The target is adenosylmethionine decarboxylase from an unclassified Prasinovirus.

Target sequence: MKHLIGLLEDCEIKTIQELDERMTRVAKFCEFTVVSQAFHQFEPFGATGVLVLAESHFSAHTYPEHRKVYLDVFCCSADFDPKKCAKIIEIIFGGKLEWQVVIR

Starting binder: SNAGPMLNYARVITAERVDALLTLVKVVMKKAKKSKKLMKKLKKIRKRLRKIKKNVKNKKLVRQDLREVAIELHKVMDQV

Here is the predicted structure of the unmutated complex.
Amino acid sequence: MKHLIGLLEDCEIKTIQELDERMTRVAKFCEFTVVSQAFHQFEPFGATGVLVLAESHFSAHTYPEHRKVYLDVFCCSADFDPKKCAKIIEIIFGGKLEWQVVIR
Amino acid sequence: SNAGPMLNYARVITAERVDALLTLVKVVMKKAKKSKKLMKKLKKIRKRLRKIKKNVKNKKLVRQDLREVAIELHKVMDQV
């Protein structure tokens, strides 16, 4: 199983709405099947989001005060392509993604 | 001037961005393949991205053109 772990630099996401929009678009173009979701808004800004996928999860935690987003995608699908997913994440979220894959 | 190292770093980031956009164009084309209108737009976007990639290699300024092409790609993505 492949676990994509990433840090977006130069990415400012303050609200649940901004995060939800980006995570949902990533799920669409990575062809993830989203079965449920949870978001939490931090004050004065910052958000955490989790998309529960049919076979795993996609989570993100934003620190807009540092212009950073920490994220991970754990997907059990045999056709999951982490490199392609990372490129999609980087374009949709903006900024520069530093990422690695952990095999589990 | 001492802008050389910063311009080289910016060119590397720009080249990686163009390659990521080209990858995304392929993904979007698969979703849009039954729409002749969207495919025509995507082929234009791909052509512009390939030209931008060449211009980056030739040390030409591409930032505004890249921004405009990325905006057009995002608009197509909202339609598929």
């Amino acid at each position: 199983m492949k676990h994509l772990i990433g840090l977006l630099e130069d990415c400012e996401i303050k609200t649940i709405q901004e995060l939800d929009e980006r995570m949902t678009r990533v799920a669409k173009f990575c062809e993830f099947t989203v079965v449920s979701q949870a978001f939490h808004q931090f004050e004065p800004f910052g958000a955490t989001g989790v998309l529960v996928l049919a076979e795993s999860h996609f989570s993100a935690h934003t620190y807009p005060e540092h212009r950073k987003v920490y994220l991970d995608v754990f997907c059990c699908s045999a056709d999951f392509d982490p490199k392609k997913c990372a490129k999609i994440i980087e374009i949709i979220f903006g900024g520069k993604l530093e990422w690695q894959v952990v095999i589990r | 001037s001492n802008a050389g190292p910063m311009l080289n770093y910016a060119r590397v980031i720009t080249a990686e961005r163009v390659d990521a956009l080209l990858t995304l164009v392929k993904v979007v084309m698969k979703k849009a393949k039954k729409s002749k209108k969207l495919m025509k737009k995507l082929k234009k976007i791909r052509k512009r991205l390939r030209k931008i990639k060449k211009n980056v290699k030739n040390k030409k300024l591409v930032r505004q053109d890249l921004r405009e092409v990325a905006i057009e790609l995002h608009k197509v993505m909202d339609q598929v």

All structures and binding effects described here are computed, not measured.

## Step 1: H74K + V80I

The binder's H74, in helix 4, hydrogen-bonds to target R25 and touches I91, while its loop residue V80 meets target K28 and F29. What does H74K + V80I do?

The pair is predicted to impair binding, so the starting design remains the baseline. No reliable pose emerges. Lysine may be repelled by R25, but neither replacement is tested alone.

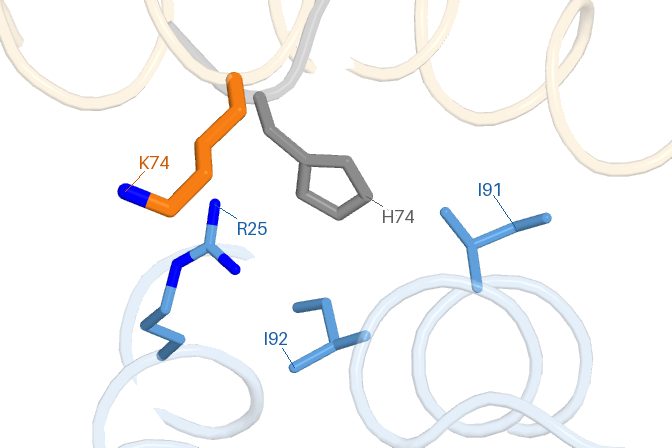
H74K overlaid on the earlier pose, with the old side chain gray, the new one orange and target R25, I91 and I92 blue. These views use one predicted model apiece and draw its polar contacts as dashes; a bond that most other predictions lack is treated as absent in the text.

## Step 2: M77K

What happens when M77K puts a charge in helix 4, where methionine rests against the target's F29 and I92?

The variant is predicted to bind far worse. Burying a charge against these hydrophobic side chains is probably costly.

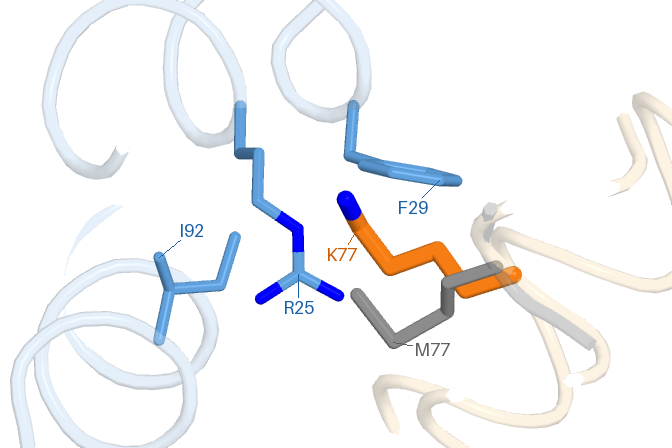
M77K overlaid on the earlier pose, beside target R25, F29 and I92.

## Step 3: E16A

In helix 2, the binder's E16 forms a salt bridge with target K96. How does E16A fare?

It is expected to reduce affinity sharply, likely because alanine cannot supply the charge pairing.

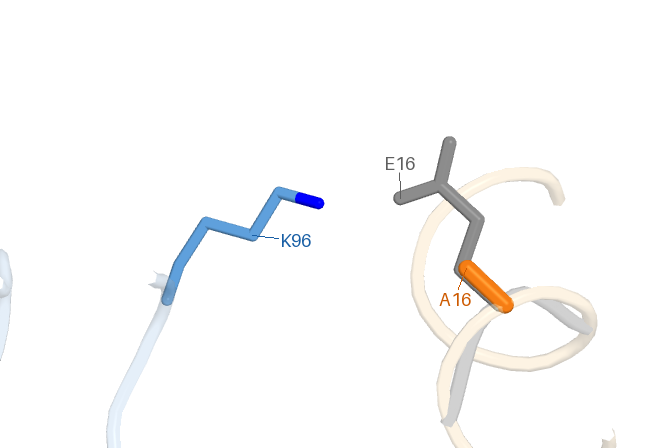
E16A overlaid on the earlier pose, beside target K96.

## Step 4: K31V

What follows from K31V, at a helix 2 lysine lying against the target's K28 and F29?

This design is predicted to bind much worse. Short, branched valine may lack the necessary reach, and it suits helices less well.

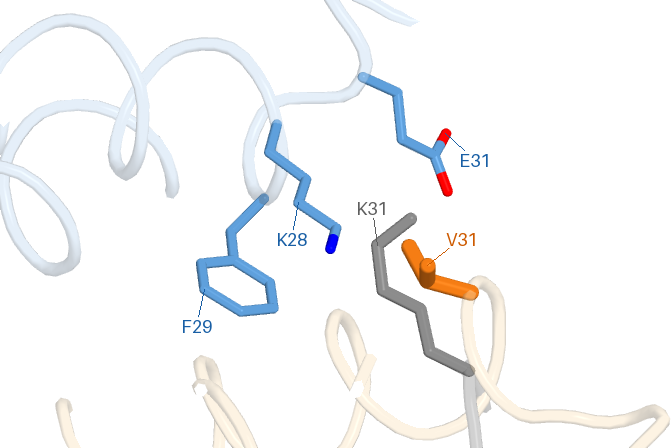
K31V with target K28, F29 and E31.

## Step 5: K31H

How does K31H do at that same contact with target K28 and F29?

Histidine is predicted to impair binding, though less severely than valine. Its ring may be a poor substitute for a long, flexible chain.

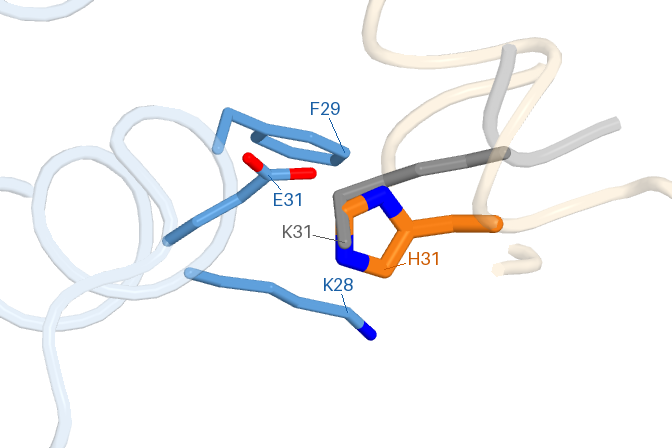
K31H with target K28, F29 and E31.

## Step 6: D78E

The binder's D78, in helix 4, makes a salt bridge with target R25. What if D78E lengthens it?

The replacement is expected to reduce affinity greatly. Since the charge is unchanged, side-chain geometry may matter more here.

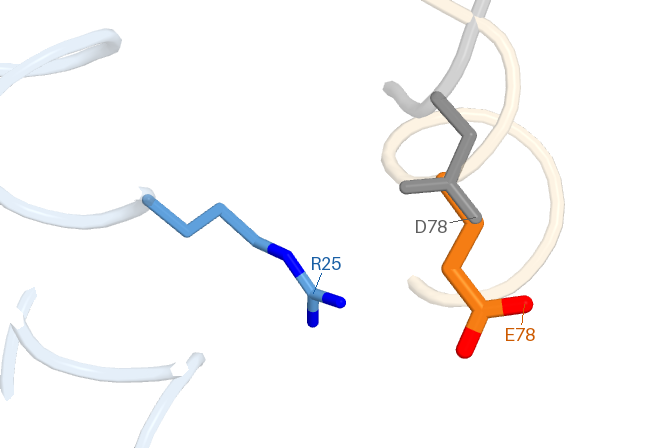
D78E with target R25.

## Step 7: A20F

What does A20F do in helix 2, where alanine sits against the target's K87 and I91?

It is predicted to impair binding severely. The large ring probably has no room against the target helix.

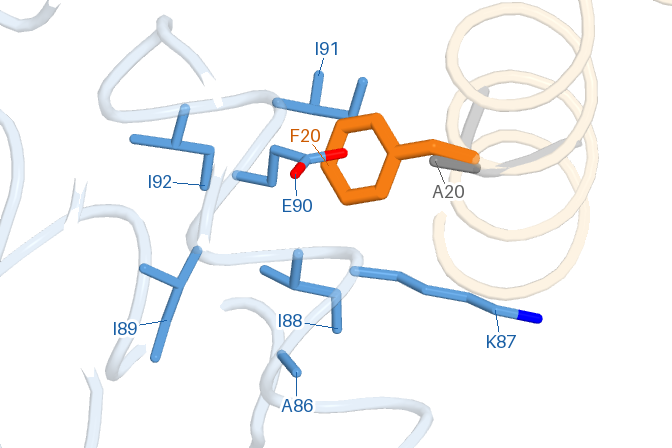
A20F overlaid on the earlier pose, beside target residues A86 through I92.

## Step 8: L21R

The binder's L21, also in helix 2, contacts target I91. What comes of L21R?

The variant is predicted to bind far worse, and the baseline is still the starting design. Charged arginine likely spoils a hydrophobic contact.

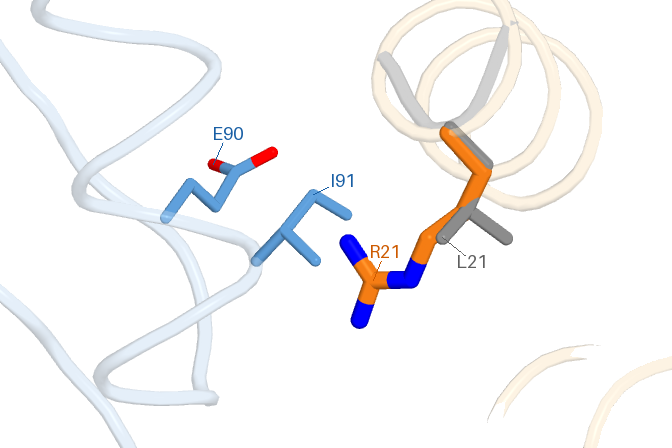
L21R overlaid on the earlier pose, beside target E90 and I91.

## Step 9: R17K

From helix 2, the binder's R17 hydrogen-bonds to the backbone of target G95. How does R17K compare?

It is predicted to bind better and becomes the baseline. Lysine loses the hydrogen bond and only grazes target E90, I91 and G95, so the contacts do not explain the gain.

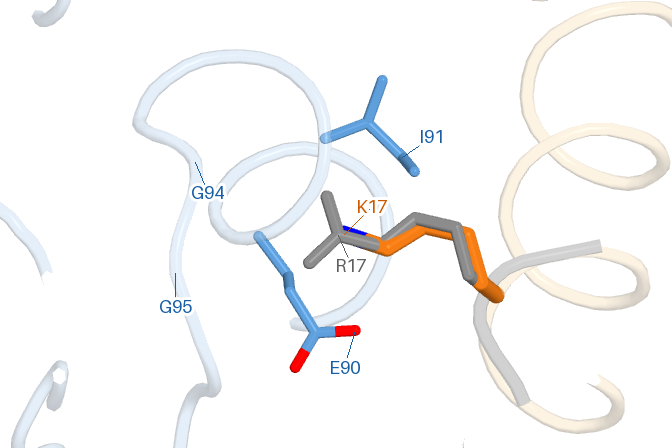
R17K with target E90, I91, G94 and G95.

## Step 10: D78F

What if D78F replaces the helix 4 aspartate paired with target R25 by an aromatic ring?

This is expected to enhance affinity greatly, and it joins R17K in the baseline. F78 itself only brushes R25, but the binder shifts. Its P5 now meets target R22, its M6 meets target I91, and its N8 hydrogen-bonds to the backbone of target D10.

Meanwhile, binder A20 leaves target I91, and binder T23 and H74 lose their hydrogen bonds to target K87 and R25, respectively. The gain may come from bringing helix 1 onto the target more than from the ring's own contact.

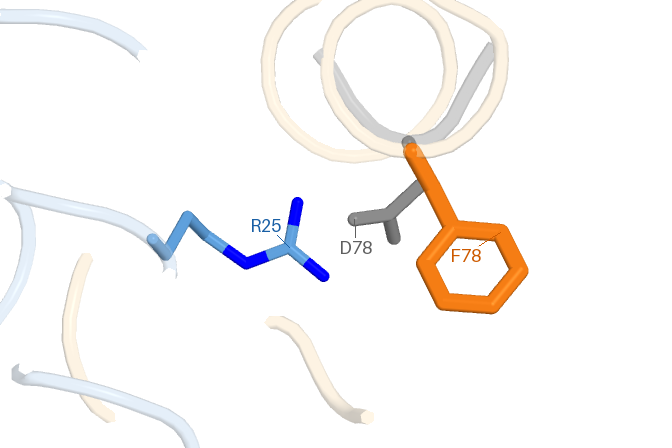
D78F with target R25.

## Step 11: Y9G

The binder's Y9, in helix 1, lies against target E90 and I91. What is the effect of Y9G?

The design is predicted to bind far worse. Glycine removes the ring's packing surface and may also loosen the helix.

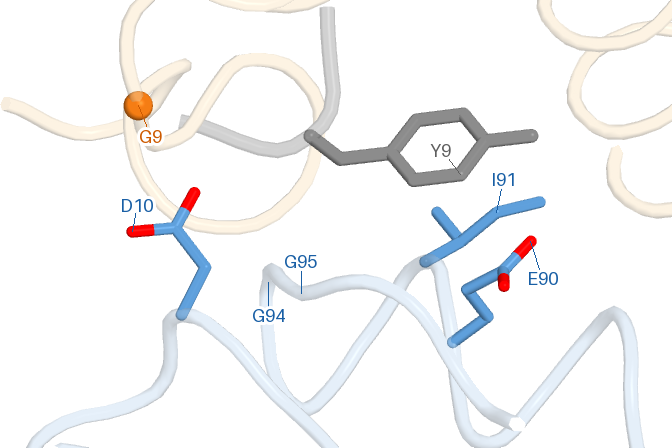
Y9G overlaid on the earlier pose, beside target D10, E90, I91, G94 and G95.

## Step 12: V28A

What happens when V28A trims a helix 2 valine that touches the target's F29?

The trim is expected to reduce affinity substantially. Alanine is probably too small to fill the space beside the ring.

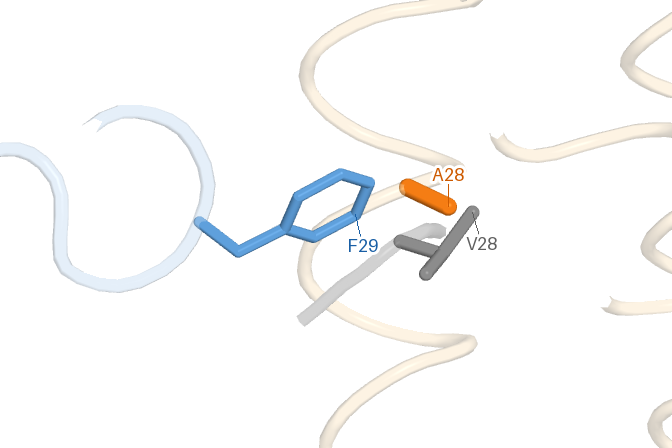
V28A with target F29.

## Step 13: V27Q + V80W

Binder V27, in helix 2, and V80, at the chain's end, both touch target F29, and V80's backbone hydrogen-bonds to target K28. How does V27Q + V80W fare?

Together they are predicted to impair binding heavily. Added polarity or bulk near F29 could be responsible, but their effects cannot be separated.

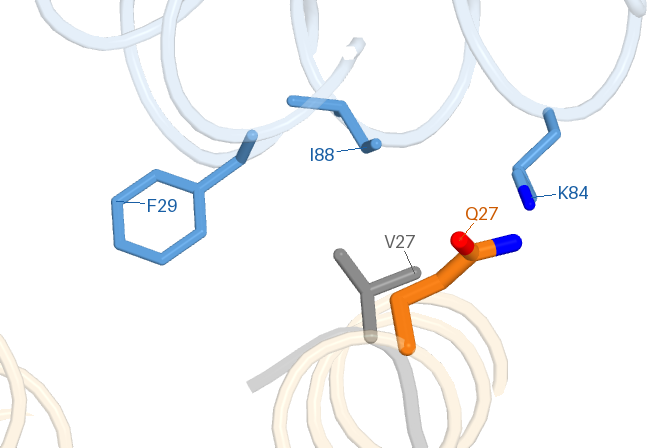
V27Q overlaid on the earlier pose, beside target F29, K84 and I88.

## Step 14: P5H + A20N

Binder P5, in helix 1, rests on target R22, and binder A20, in helix 2, on target K87. What does P5H + A20N bring?

The pair is predicted to bind much worse. Either larger, more polar side chain might disturb a close fit, though there is no dependable pose to show which.

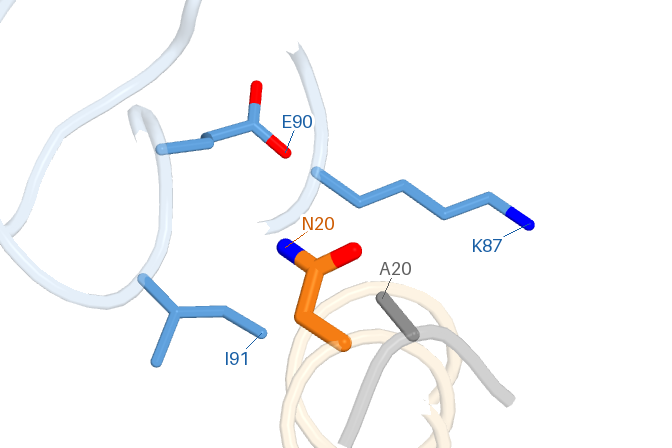
A20N overlaid on the earlier pose, beside target K87, E90 and I91.

## Step 15: M77W

What about M77W, which enlarges the helix 4 residue nestled against target F29 and I92?

Tryptophan is expected to reduce affinity sharply. Taken with the lysine result, this suggests that the site needs both methionine's nonpolar character and its slim, flexible shape.

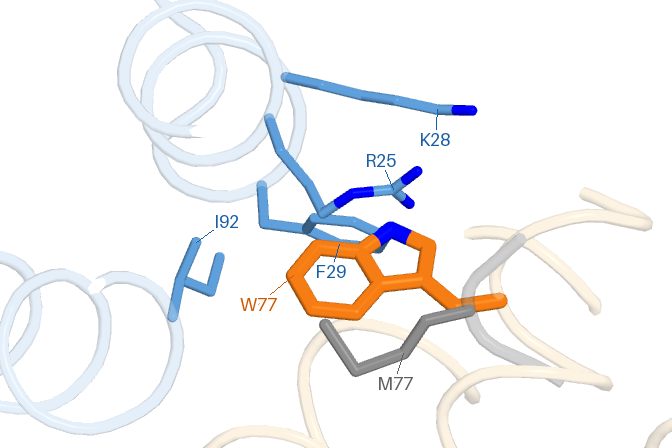
M77W overlaid on the earlier pose, beside target R25, K28, F29 and I92.

## Step 16: K17R + H74N

In the baseline, neither K17 in helix 2 nor H74 in helix 4 keeps a consistent hold on the target. What does K17R + H74N do?

The combination is predicted to improve binding and becomes the baseline. The restored R17 hydrogen-bonds to the backbone of target G95, and N74 to target R25. Either bond may help, but neither replacement can be credited alone, especially as lysine is preferred at position 17 before the pose shifts.

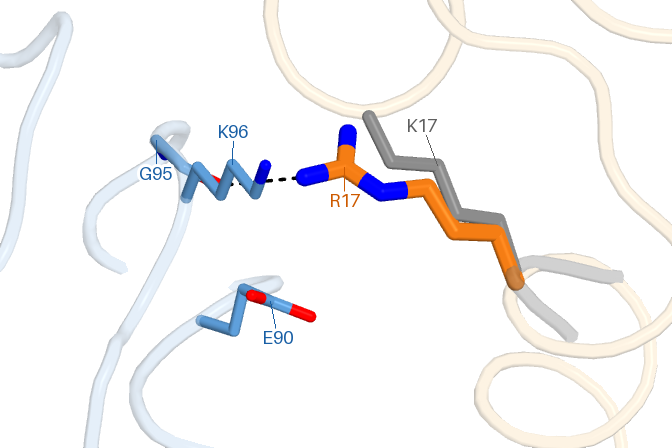
K17R with target E90, G95 and K96.

## Step 17: N8K + K31M

Binder N8, in helix 1, hydrogen-bonds to target D10 and to the backbones of D10 and G94. Binder K31, in helix 2, lies against target K28 and F29 and bonds to K28's backbone. How does N8K + K31M compare?

It is predicted to bind about equally well, and the baseline stays. K8 keeps the backbone bonds and forms a salt bridge with D10, but sits near the target's positive R67. M31 retains only F29. Elsewhere, binder L24 gains target F29 and binder P5 loses target R22. These gains and losses may cancel.

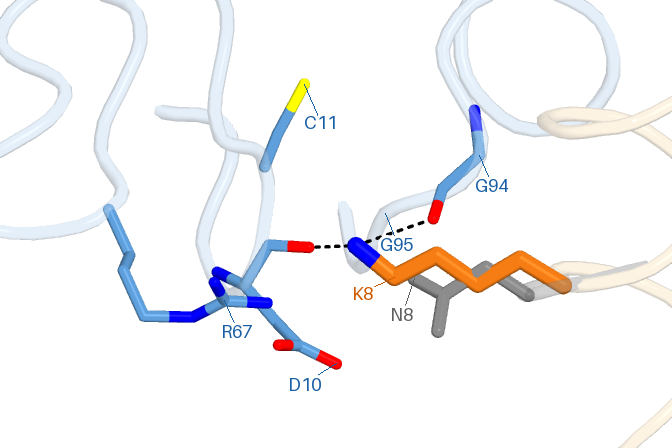
N8K with target D10, C11, R67, G94 and G95.

## What does this target want from a binder?

The best design carries H74N + D78F and is predicted to bind far better than the start, with a confidently modelled interface.

Final binder: SNAGPMLNYARVITAERVDALLTLVKVVMKKAKKSKKLMKKLKKIRKRLRKIKKNVKNKKLVRQDLREVAIELNKVMFQV

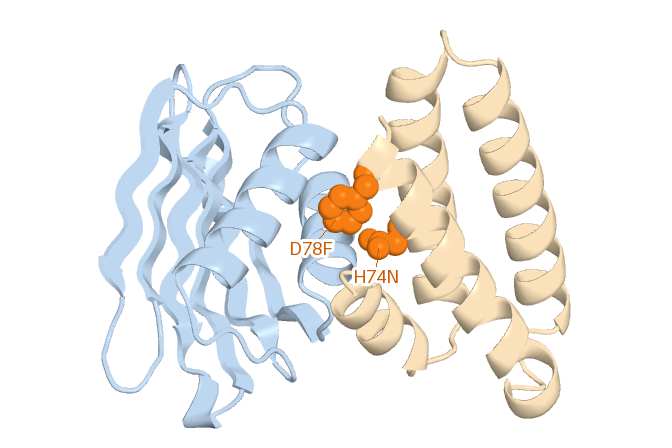
The final complex, with the target pale blue, the binder pale orange and the side chains that differ from the start as orange spheres.

The predictions favor a closely fitted hydrophobic face. Binder V27, V28, M77 and V80 surround target F29, with M77 also reaching target I92, while binder M6, Y9, L21 and L24 cover target I91. They also favor a small alanine at binder position 20, a long, flexible chain at 31 and phenylalanine at 78, against target R25.

Around this face, the preferred design places hydrogen-bonding residues: N8 toward target D10 and G94, R17 toward target G95, and N74 toward target R25. Binder E16 appears worth keeping, although its starting salt bridge is not among the final contacts.

The predictions argue against positive charge at binder positions 21 and 77, large rings at 20 and 77, glutamate at 78, valine or histidine at 31, and cutting back the side chains at 9, 16 or 28.